A nanobody against the sulfur carrier protein FdhD

A site built from helices and adjoining strands asks a binder to do two things at once: cover nonpolar side chains, and find partners for the charges and backbone groups that lose water in the process. The sulfur carrier protein FdhD from Bacillota posed this problem to a series of nanobody variants. The structures and outcomes described here came from computation, and no affinity was measured.

Target sequence: MSLPEIYEKREIVTCNRGQRQSDYAFIVKETPLTVFLNDTELATLICSPGAHKELAVGFLLSEGLVRDLSDIREITFNEQDGLLWVETPCAAPETENFLRRQIASCCGKGRVAPYFINDARQLQPVQSTCRFAASRLLALIGILEEGSASFRLTGGVHSAALADHTGLLAMYEDIGRHNAVDKALGYAFLNRTATADKCLLLSGRVSSEILIKAARQGLPLVVSRSAPTLLAVDLAEQYGVALVGFARGERLSVYSHAEKIIM

Starting nanobody: QVQLVESGGGLVQPGGSLRLSCAASGFTVSSYLMTWVRQAPGKGPEWIATIVGSGRTYYADSTKGRFTISRDNAKNTLYLQMTSLKPEDTALYYCARYGIKEDDRLAMDYRGPGTQVTVSS

In silico complex, binder last:
């Protein structure tokens, strides 16, 4: 069975300096994925086709609804209907907190800030003291950019990857930057990949949610081609995460824990 | 069948030079991100250099200015030219390809068995 492509070619009209032309564009697809945990519907994620198991598991990890691979008994995916079930041996006690947060966000915004911040205050700071050379981070971001054919064609996807001293271990693309991160983190979890000597690379802006996702998984370093938010910087400082932004070409900016970057 | 086979390793004195080759079959080298990695005894793997489809190259700091990655599309072969070799360059060197895995991730999907480089007086 062929893997789904995340874009499709379509005829368009361009206007350039008053000249109408027939042309073609590659346009990203989107699909709903509804995630269930022990028969409880948790969320519908609007995502790019593919890597749905990694996305769902990364989502559950990031929300604190699973913590160890032994917590997952089975994953079932109905591709045609976009339904994915995760079963665990015991009820997840954090499910009630998650559902409460979903109700509070019904106005079309993400999680309500007080609930999200309170969840983060229970995290332990990242313990890893692993260090990366700045030149290596710039090379890795360059490799991330060159490996993203879908972004070059569409401009409509974000990428996220785990990387170490050998290069990119796994890179994923998605229309949602949080989804791309969840795919990479879900991959690491499902494959029992150690995170203490890894960095998270991404193409999009670093939100406080992305920062917390990385911190929950013990990642010592987050690197983006783009900017972080102030809240993400404050949380990175608090939780022992080196946060690097505007990493492109021969320049990068270090916003926290610069001792983890070899310059 | 995708296959990568390295050659060109051996014993060399400090300050010397070697050129490693990675013969590829089952795919076109110029269509993929190709990389060299080394592993010294008792140490973890270390990235050395990458060449991307466009021909742009990236290098690790430890070998910058001394090592050059290249490819010969007619021979479907990847190269690593090493100069000014040092004892700390002693390692097993292997090439690898980045590919799209079943779960749509870009990752290293094939590597060769490697070729040993030993730098010793």
């Amino acid at each position: 069975m062929s893997l789904p492509e995340i874009y499709e070619k379509r005829e368009i009209v361009t206007c350039n300096r008053g000249q109408r032309q027939s042309d073609y564009a590659f346009i990203v697809k989107e699909t709903p994925l509804t995630v269930f945990l022990n028969d409880t519907e948790l969320a519908t994620l609007i995502c790019s086709p593919g890597a749905h198991k990694e996305l769902a598991v990364g989502f559950l990890l990031s929300e604190g609804l699973v913590r160890d691979l032994s917590d997952i008994r089975e994953i079932t995916f109905n591709e045609q209907d976009g339904l994915l079930w995760v079963e665990t041996p015991c009820a997840a006690p954090e499910t009630e907190n998650f559902l409460r947060r979903q109700i509070a966000s019904c106005c079309g915004k993400g999680r309500v800030a007080p609930y999200f911040i309170n969840d983060a205050r229970q995290l332990q700071p990242v313990q890893s003291t692993c260090r990366f050379a700045a030149s290596r981070l710039l090379a890795l971001i360059g490799i991330l950019e060159e490996g993203s054919a879908s972004f070059r064609l569409t401009g409509g996807v974000h990428s996220a990857a785990l990387a170490d001293h050998t290069g990119l271990l796994a890179m994923y693309e998605d229309i949602g930057r949080h989804n791309a991160v969840d795919k990479a983190l879900g991959y690491a979890f499902l494959n029992r990949t150690a995170t203490a000597d890894k960095c998270l690379l991404l193409s999009g802006r670093v939100s406080s949610e992305i920062l917390i996702k990385a911190a929950r998984q013990g990642l010592p370093l987050v690197v983006s081609r783009s900017a972080p938010t102030l809240l993400a910087v404050d949380l990175a400082e608090q939780y022992g995460v080196a946060l690097v932004g505007f990493a492109r070409g021969e320049r990068l900016s270090v916003y926290s824990h610069a001792e983890k970057i070899i310059m | 069948q995708v296959q990568l086979v390295e050659s060109g390793g051996g014993l060399v004195q400090p300050g010397g030079s070697l050129r490693l080759s990675c013969a590829a079959s089952g795919f076109t080298v110029s269509s993929y991100l190709m990389t060299w990695v080394r592993q010294a005894p008792g140490k973890g793997p270390e990235w050395i250099a990458t060449i991307v489809g466009s021909g742009r190259t990236y290098y690790a700091d430890s070998t910058k200015g001394r090592f050059t990655i290249s490819r010969d599309n007619a021979k479907n072969t990847l190269y690593l030219q090493m100069t000014s070799l040092k004892p700390e360059d002693t390692a097993l060197y292997y090439c690898a390809r980045y590919g799209i895995k079943e779960d749509d991730r870009l990752a290293m999907d094939y590597r060769g068995p490697g070729t040993q480089v030993t730098v010793s007086s």

Residues are numbered sequentially along each chain, without an antibody numbering scheme. In the starting model, the binder's CDR2 loop lay against the target helix bearing Gly142, Ile143 and Glu146, while CDR3 followed the target strand from Leu168 to Tyr172. Each round was built on and compared with the baseline, the best design up to that point.

In round 1, the predicted effect of R56N on binding was detrimental. Arg56 in CDR2 had formed a salt bridge with target Glu146, which a shorter, neutral asparagine could not reproduce. That loss may explain the decline, although the variant could not be placed reliably.

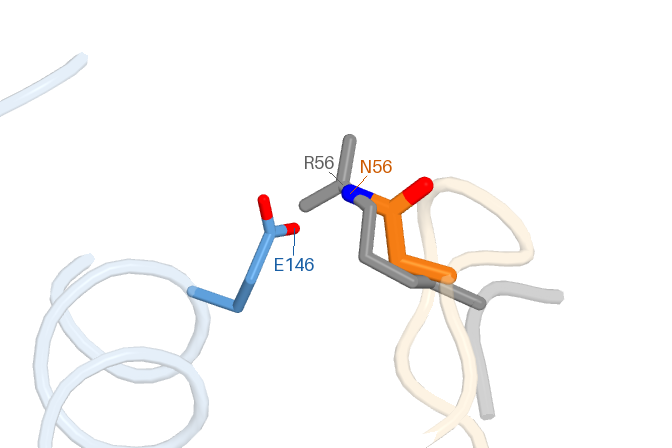
R56N beside target Glu146, with the old side chain in gray, the new one in orange and the target in blue. Here and below, any dashes link polar atoms that lie close in one sampled model; the text goes by what most predictions agree on, which may be fewer bonds.

In models of the complex for round 2, the D103T/D104G variant bound far less favorably than the baseline. In CDR3, Asp103 had hydrogen-bonded to target Tyr172 despite the like charge of nearby Glu54, and Asp104 had rested on target Leu3. No dependable structure emerged, and the two changes could not be judged separately.

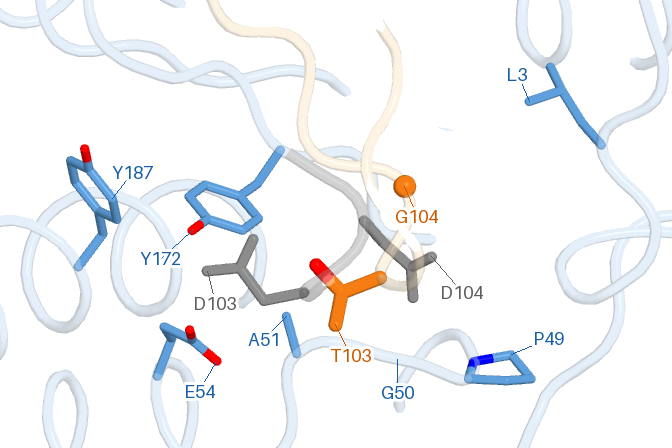
D103T/D104G near target Leu3, Glu54, Tyr172 and Tyr187.

As for V52L/D104G in round 3, the binder ended up with far better predicted binding and became the baseline. Val52 in CDR2 had touched only target Glu146, whereas the longer leucine also covered Gly142 and Ile143. Gly104 gave up the contact with target Leu3 and merely grazed Met171. The backbones of binder Gly53 and Ser54 gained hydrogen bonds to target Glu146, although binder Arg56 lost its salt bridge and Trp47 its backbone bond to target His165. Fuller coverage of the helix was a plausible cause of the gain, but neither change was tested alone.

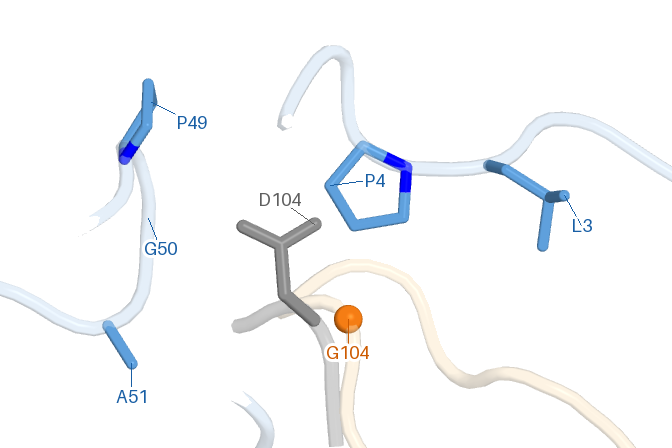
D104G near target Leu3, Pro4, Pro49 and Ala51.

For the Y59Q variant of round 4, the predicted affinity declined. Tyrosine and glutamine at this CDR2 position both only brushed target Ser135, so the contacts did not explain the result.

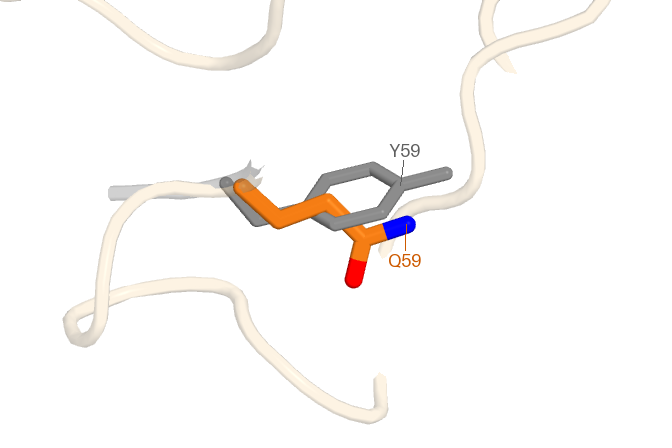
Y59Q, with no target residue close enough to be drawn.

In round 5, Y59L/Y98R was annotated as strongly affinity-reducing in the predictions. Binder Tyr59 had been peripheral, but Tyr98 in CDR3 had lain against target Ile143 and Leu168 and hydrogen-bonded to the Leu168 backbone. Arginine probably suited that nonpolar patch poorly, though the variant's placement was uncertain and Y59L may have contributed.

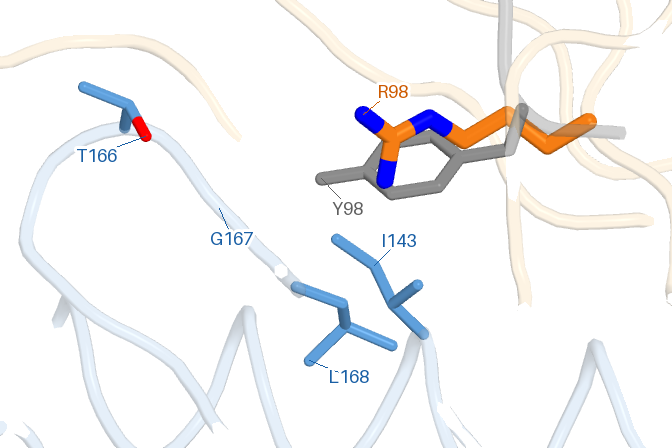
Y98R near target Ile143, Thr166, Gly167 and Leu168.

The computed effect of L52N in round 6 was severely detrimental. Binder Leu52 had covered target Gly142, Ile143 and Glu146, and its replacement left no convincing bound arrangement. Asparagine is similar in size but polar, which suggested that this part of the helix favored a hydrocarbon partner.

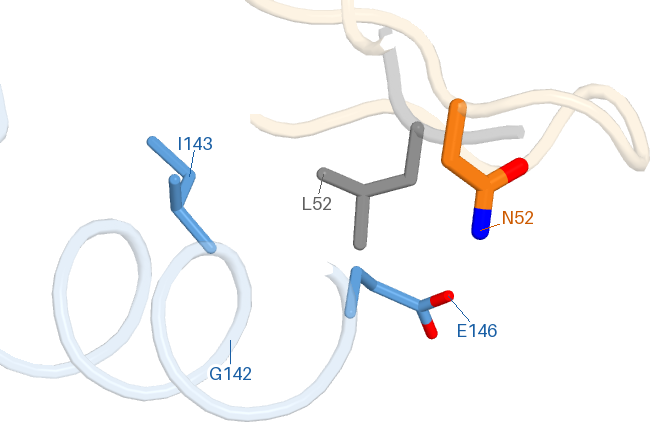
L52N near target Gly142, Ile143 and Glu146.

When modelled with the target in round 7, the G53R variant bound more favorably than the baseline and replaced it. Arg53 in CDR2 kept the backbone hydrogen bond to target Glu146, and also packed against that residue and bonded to its backbone. Binder Arg56 gained contact with target Gly249. These additions apparently outweighed the cost of bringing a positive charge near target Arg152.

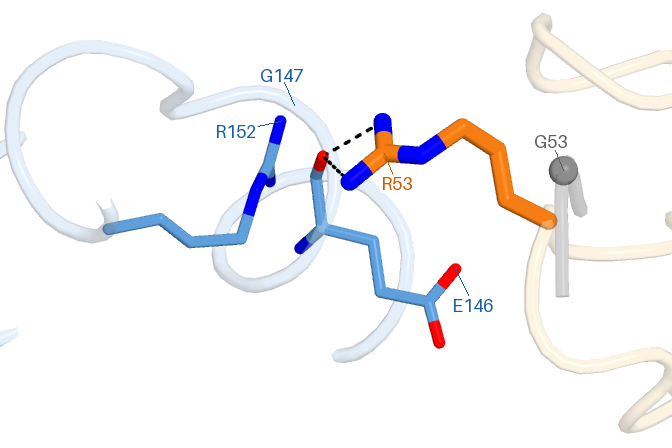
G53R near target Glu146, Gly147 and Arg152.

With T50W/D103M in round 8, the binder ended up binding far worse in the model. Thr50 in CDR2 had sat against target Ile143, where tryptophan may have been too bulky. Any relief from removing binder Asp103 near target Glu54 was insufficient, and without a reliable structure neither change could be singled out.

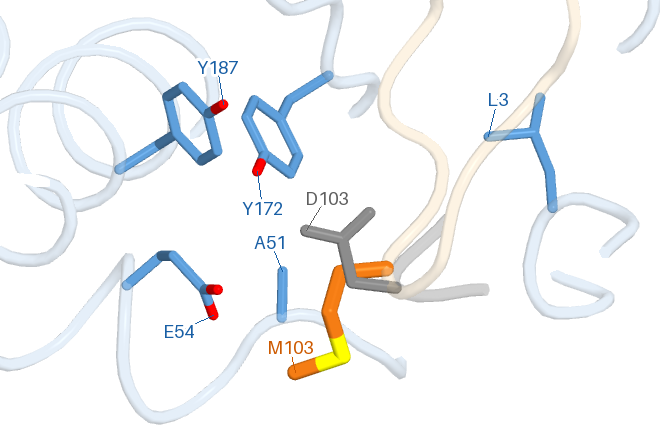
D103M near target Leu3, Ala51, Glu54 and Tyr172.

For the R105K variant in round 9, the computed affinity fell. Lysine at this CDR3 position met the same target residues as arginine, namely Ala170, Tyr172 and Tyr187, and binder Ile100 gained contact with target Leu3. The contacts thus offered no clear cause, though arginine's flat guanidinium group may have suited the tyrosine rings better.

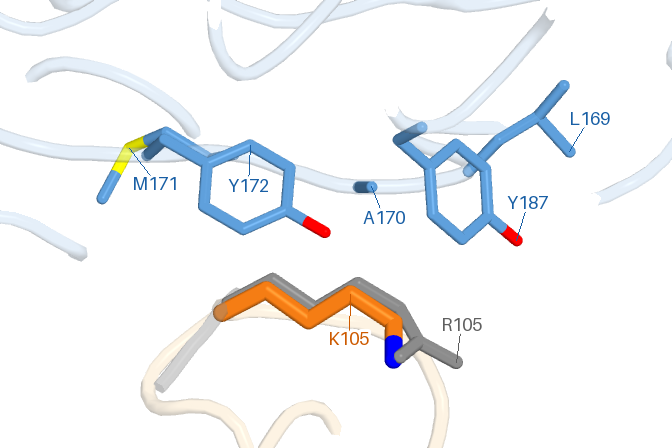
R105K near target Ala170, Tyr172 and Tyr187.

The prediction for Y98G in round 10 marked it as strongly affinity-reducing. Glycine removed both the ring that had covered target Ile143 and Leu168 and the hydroxyl available to the Leu168 backbone. The variant had no well-defined position on the target, consistent with an anchoring role for binder Tyr98.

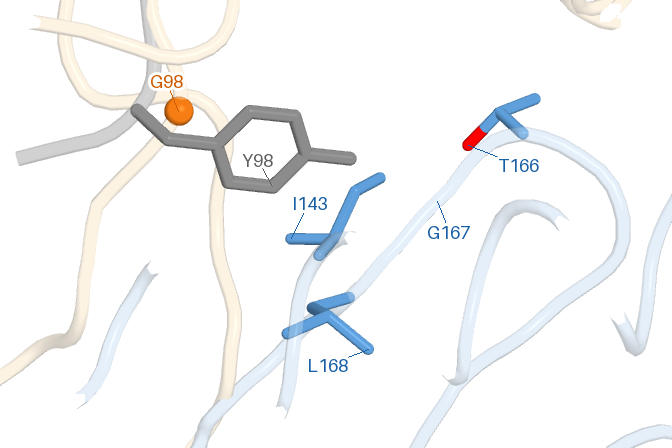
Y98G laid onto the earlier design's pose, near target Ile143 and Leu168.

In round 11, the expected effect of T50M/R105I on binding was highly detrimental. Methionine lengthened the side chain facing target Ile143, while isoleucine put a short, branched group where arginine had met target Ala170, Tyr172 and Tyr187. Either could have spoiled the fit, and the model was too uncertain to say which.

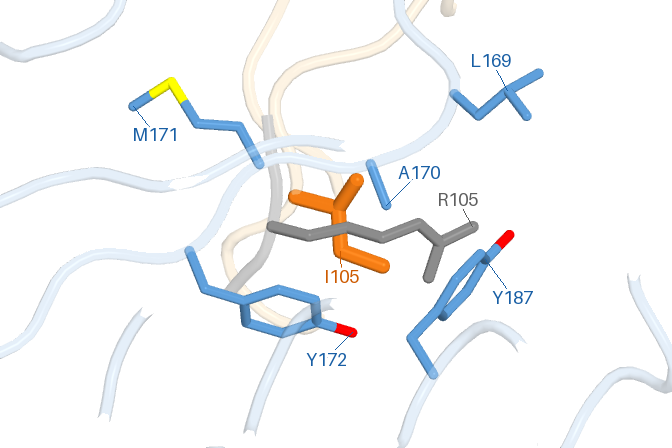
R105I near target Ala170, Tyr172 and Tyr187.

In the modelled complex of round 12, the L106Y variant bound about as favorably as the baseline and was not carried forward. Tyrosine in CDR3 preserved leucine's contacts with target Gly147 and Met171, including the bond between backbones at Met171, and also reached Leu168. Binder Arg53 gained a salt bridge to target Glu146, but Ser54 lost its backbone bond there and Leu52 drew away from target Gly142 and Ile143. The gains and losses seemed to cancel.

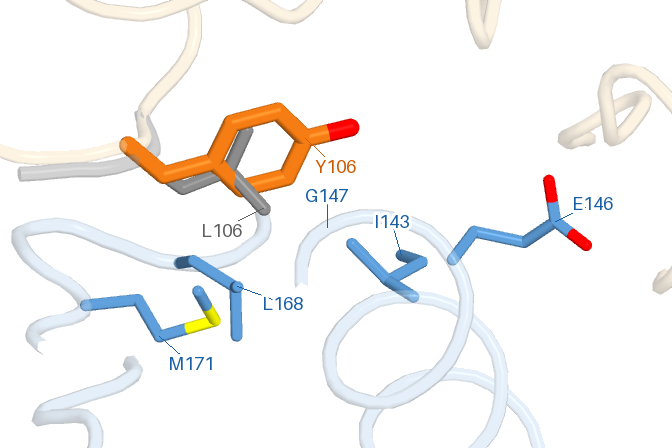
L106Y near target Gly147, Leu168 and Met171.

As for R105V/M108Q in round 13, predicted binding ended up far worse. Binder Val105 touched target Ala170, Met171 and Tyr172 but fell short of Tyr187. Also in CDR3, Gln108 exchanged methionine's packing against target Thr166 for a hydrogen bond to its backbone. Binder Trp47 regained its bond to target His165, while Ser54 lost its backbone bond to Glu146. The new polar contacts apparently did not repay these losses.

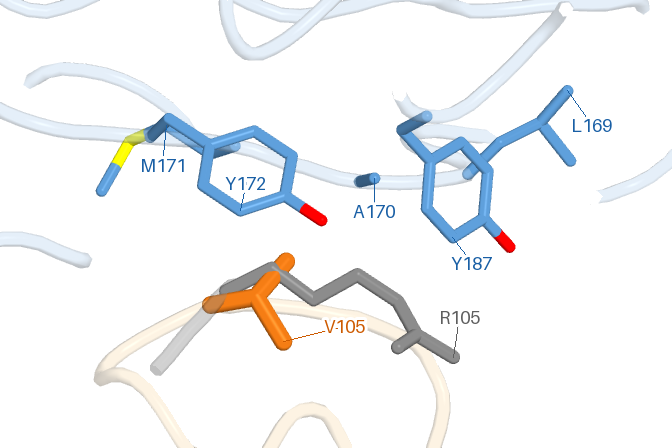
R105V near target Ala170, Met171, Tyr172 and Tyr187.

For the Y98L variant in round 14, the predicted affinity dropped sharply. Leucine offered target Ile143 and Leu168 a nonpolar partner, yet yielded no trustworthy complex. Together with the arginine and glycine variants, this suggested that the position needed tyrosine's ring, its hydroxyl or both.

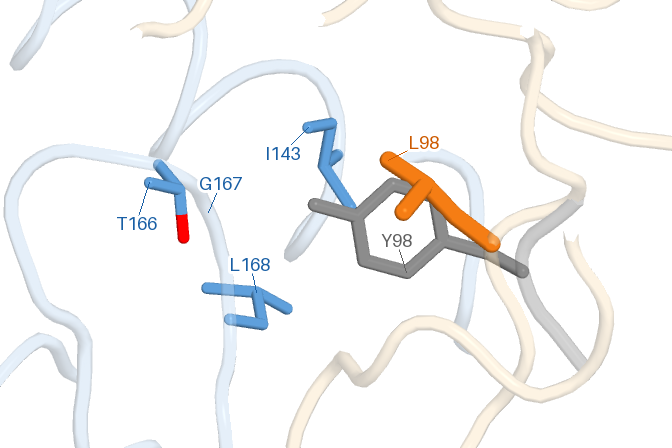
Y98L laid onto the earlier design's pose, near target Ile143 and Leu168.

In round 15, S54G/D103Y was computed to be strongly affinity-reducing. Binder Ser54 had held target Glu146 through both backbone and side chain, whereas glycine made no lasting contact. Binder Arg53 traded its backbone bond to Glu146 for a salt bridge, and Leu52 lost target Gly142 and Ile143. Tyr103 removed a charge near target Glu54 and packed against Ala51. The contacts pointed to a loosened CDR2, although the changes were not separated.

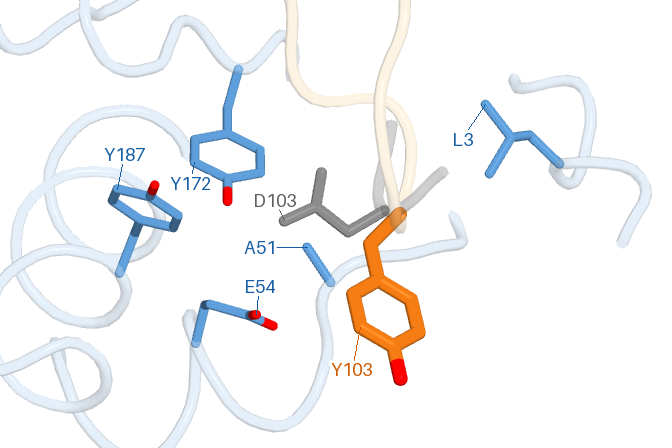
D103Y near target Leu3, Ala51, Glu54 and Tyr172.

In round 16, the predicted effect of L33S on binding was favorable, and the change was kept. Leu33 in CDR1 had pressed against target Ile143 and Glu146, which serine scarcely reached. In the binder's framework, Val37 gained contact with target Thr166 and Trp47 with target Ser135, while Arg53 in CDR2 lost its bond to the Glu146 backbone. The smaller residue may have let the nanobody settle more comfortably.

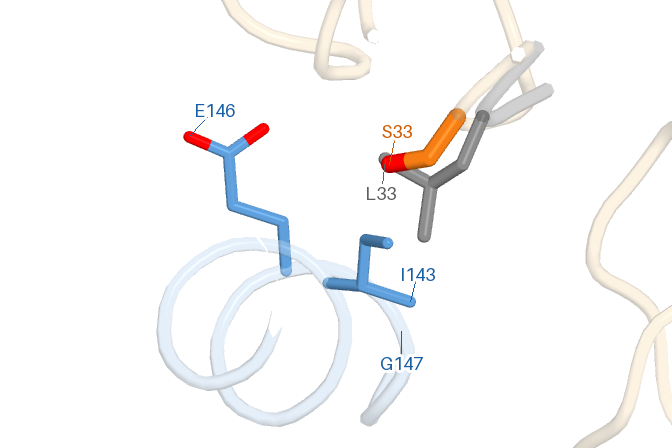
L33S near target Ile143, Glu146 and Gly147.

The best design of the series carried L33S/V52L/G53R/D104G. It ranked far above the start in predicted binding, and its interface was modelled with confidence.

Final nanobody: QVQLVESGGGLVQPGGSLRLSCAASGFTVSSYSMTWVRQAPGKGPEWIATILRSGRTYYADSTKGRFTISRDNAKNTLYLQMTSLKPEDTALYYCARYGIKEDGRLAMDYRGPGTQVTVSS

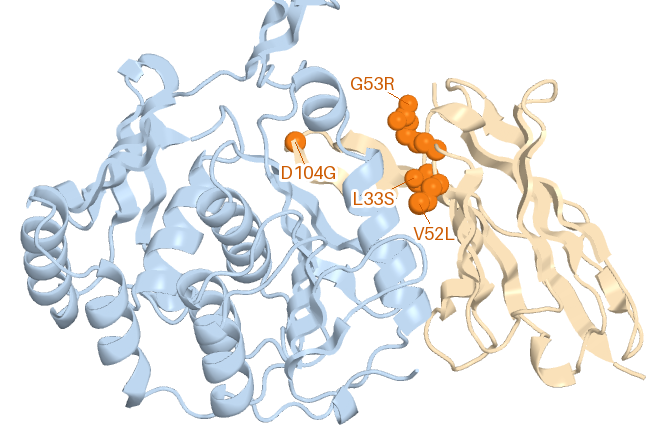
The whole final complex, with the target in pale blue, the binder in pale orange and the side chains that differ from the start as orange spheres.

Along the target helix, the predictions favored a binder with nonpolar Leu52 over Gly142 and Ile143, followed by Arg53 and Ser54 to hydrogen-bond with Glu146, and a small serine at position 33. Along the strand, they favored aromatic Tyr98 against target Leu168 and the long Arg105 against target Tyr172 and Tyr187. Binder position 106 accepted leucine or tyrosine, both preserving the backbone bond to target Met171. The binder's Val37, Pro45, Trp47 and Met108 gathered around target Thr166, and its Arg56 finished in a salt bridge with target Glu250.

The predictions disfavored replacing binder Tyr98, putting a polar amide at position 52, and shortening Arg56, Tyr59 or Arg105. Larger residues at position 50 and replacements of Ser54, Asp103 or Met108 also fared poorly, though only paired changes tested them. Added contacts alone did not assure better predicted binding, particularly when others were lost at the helix.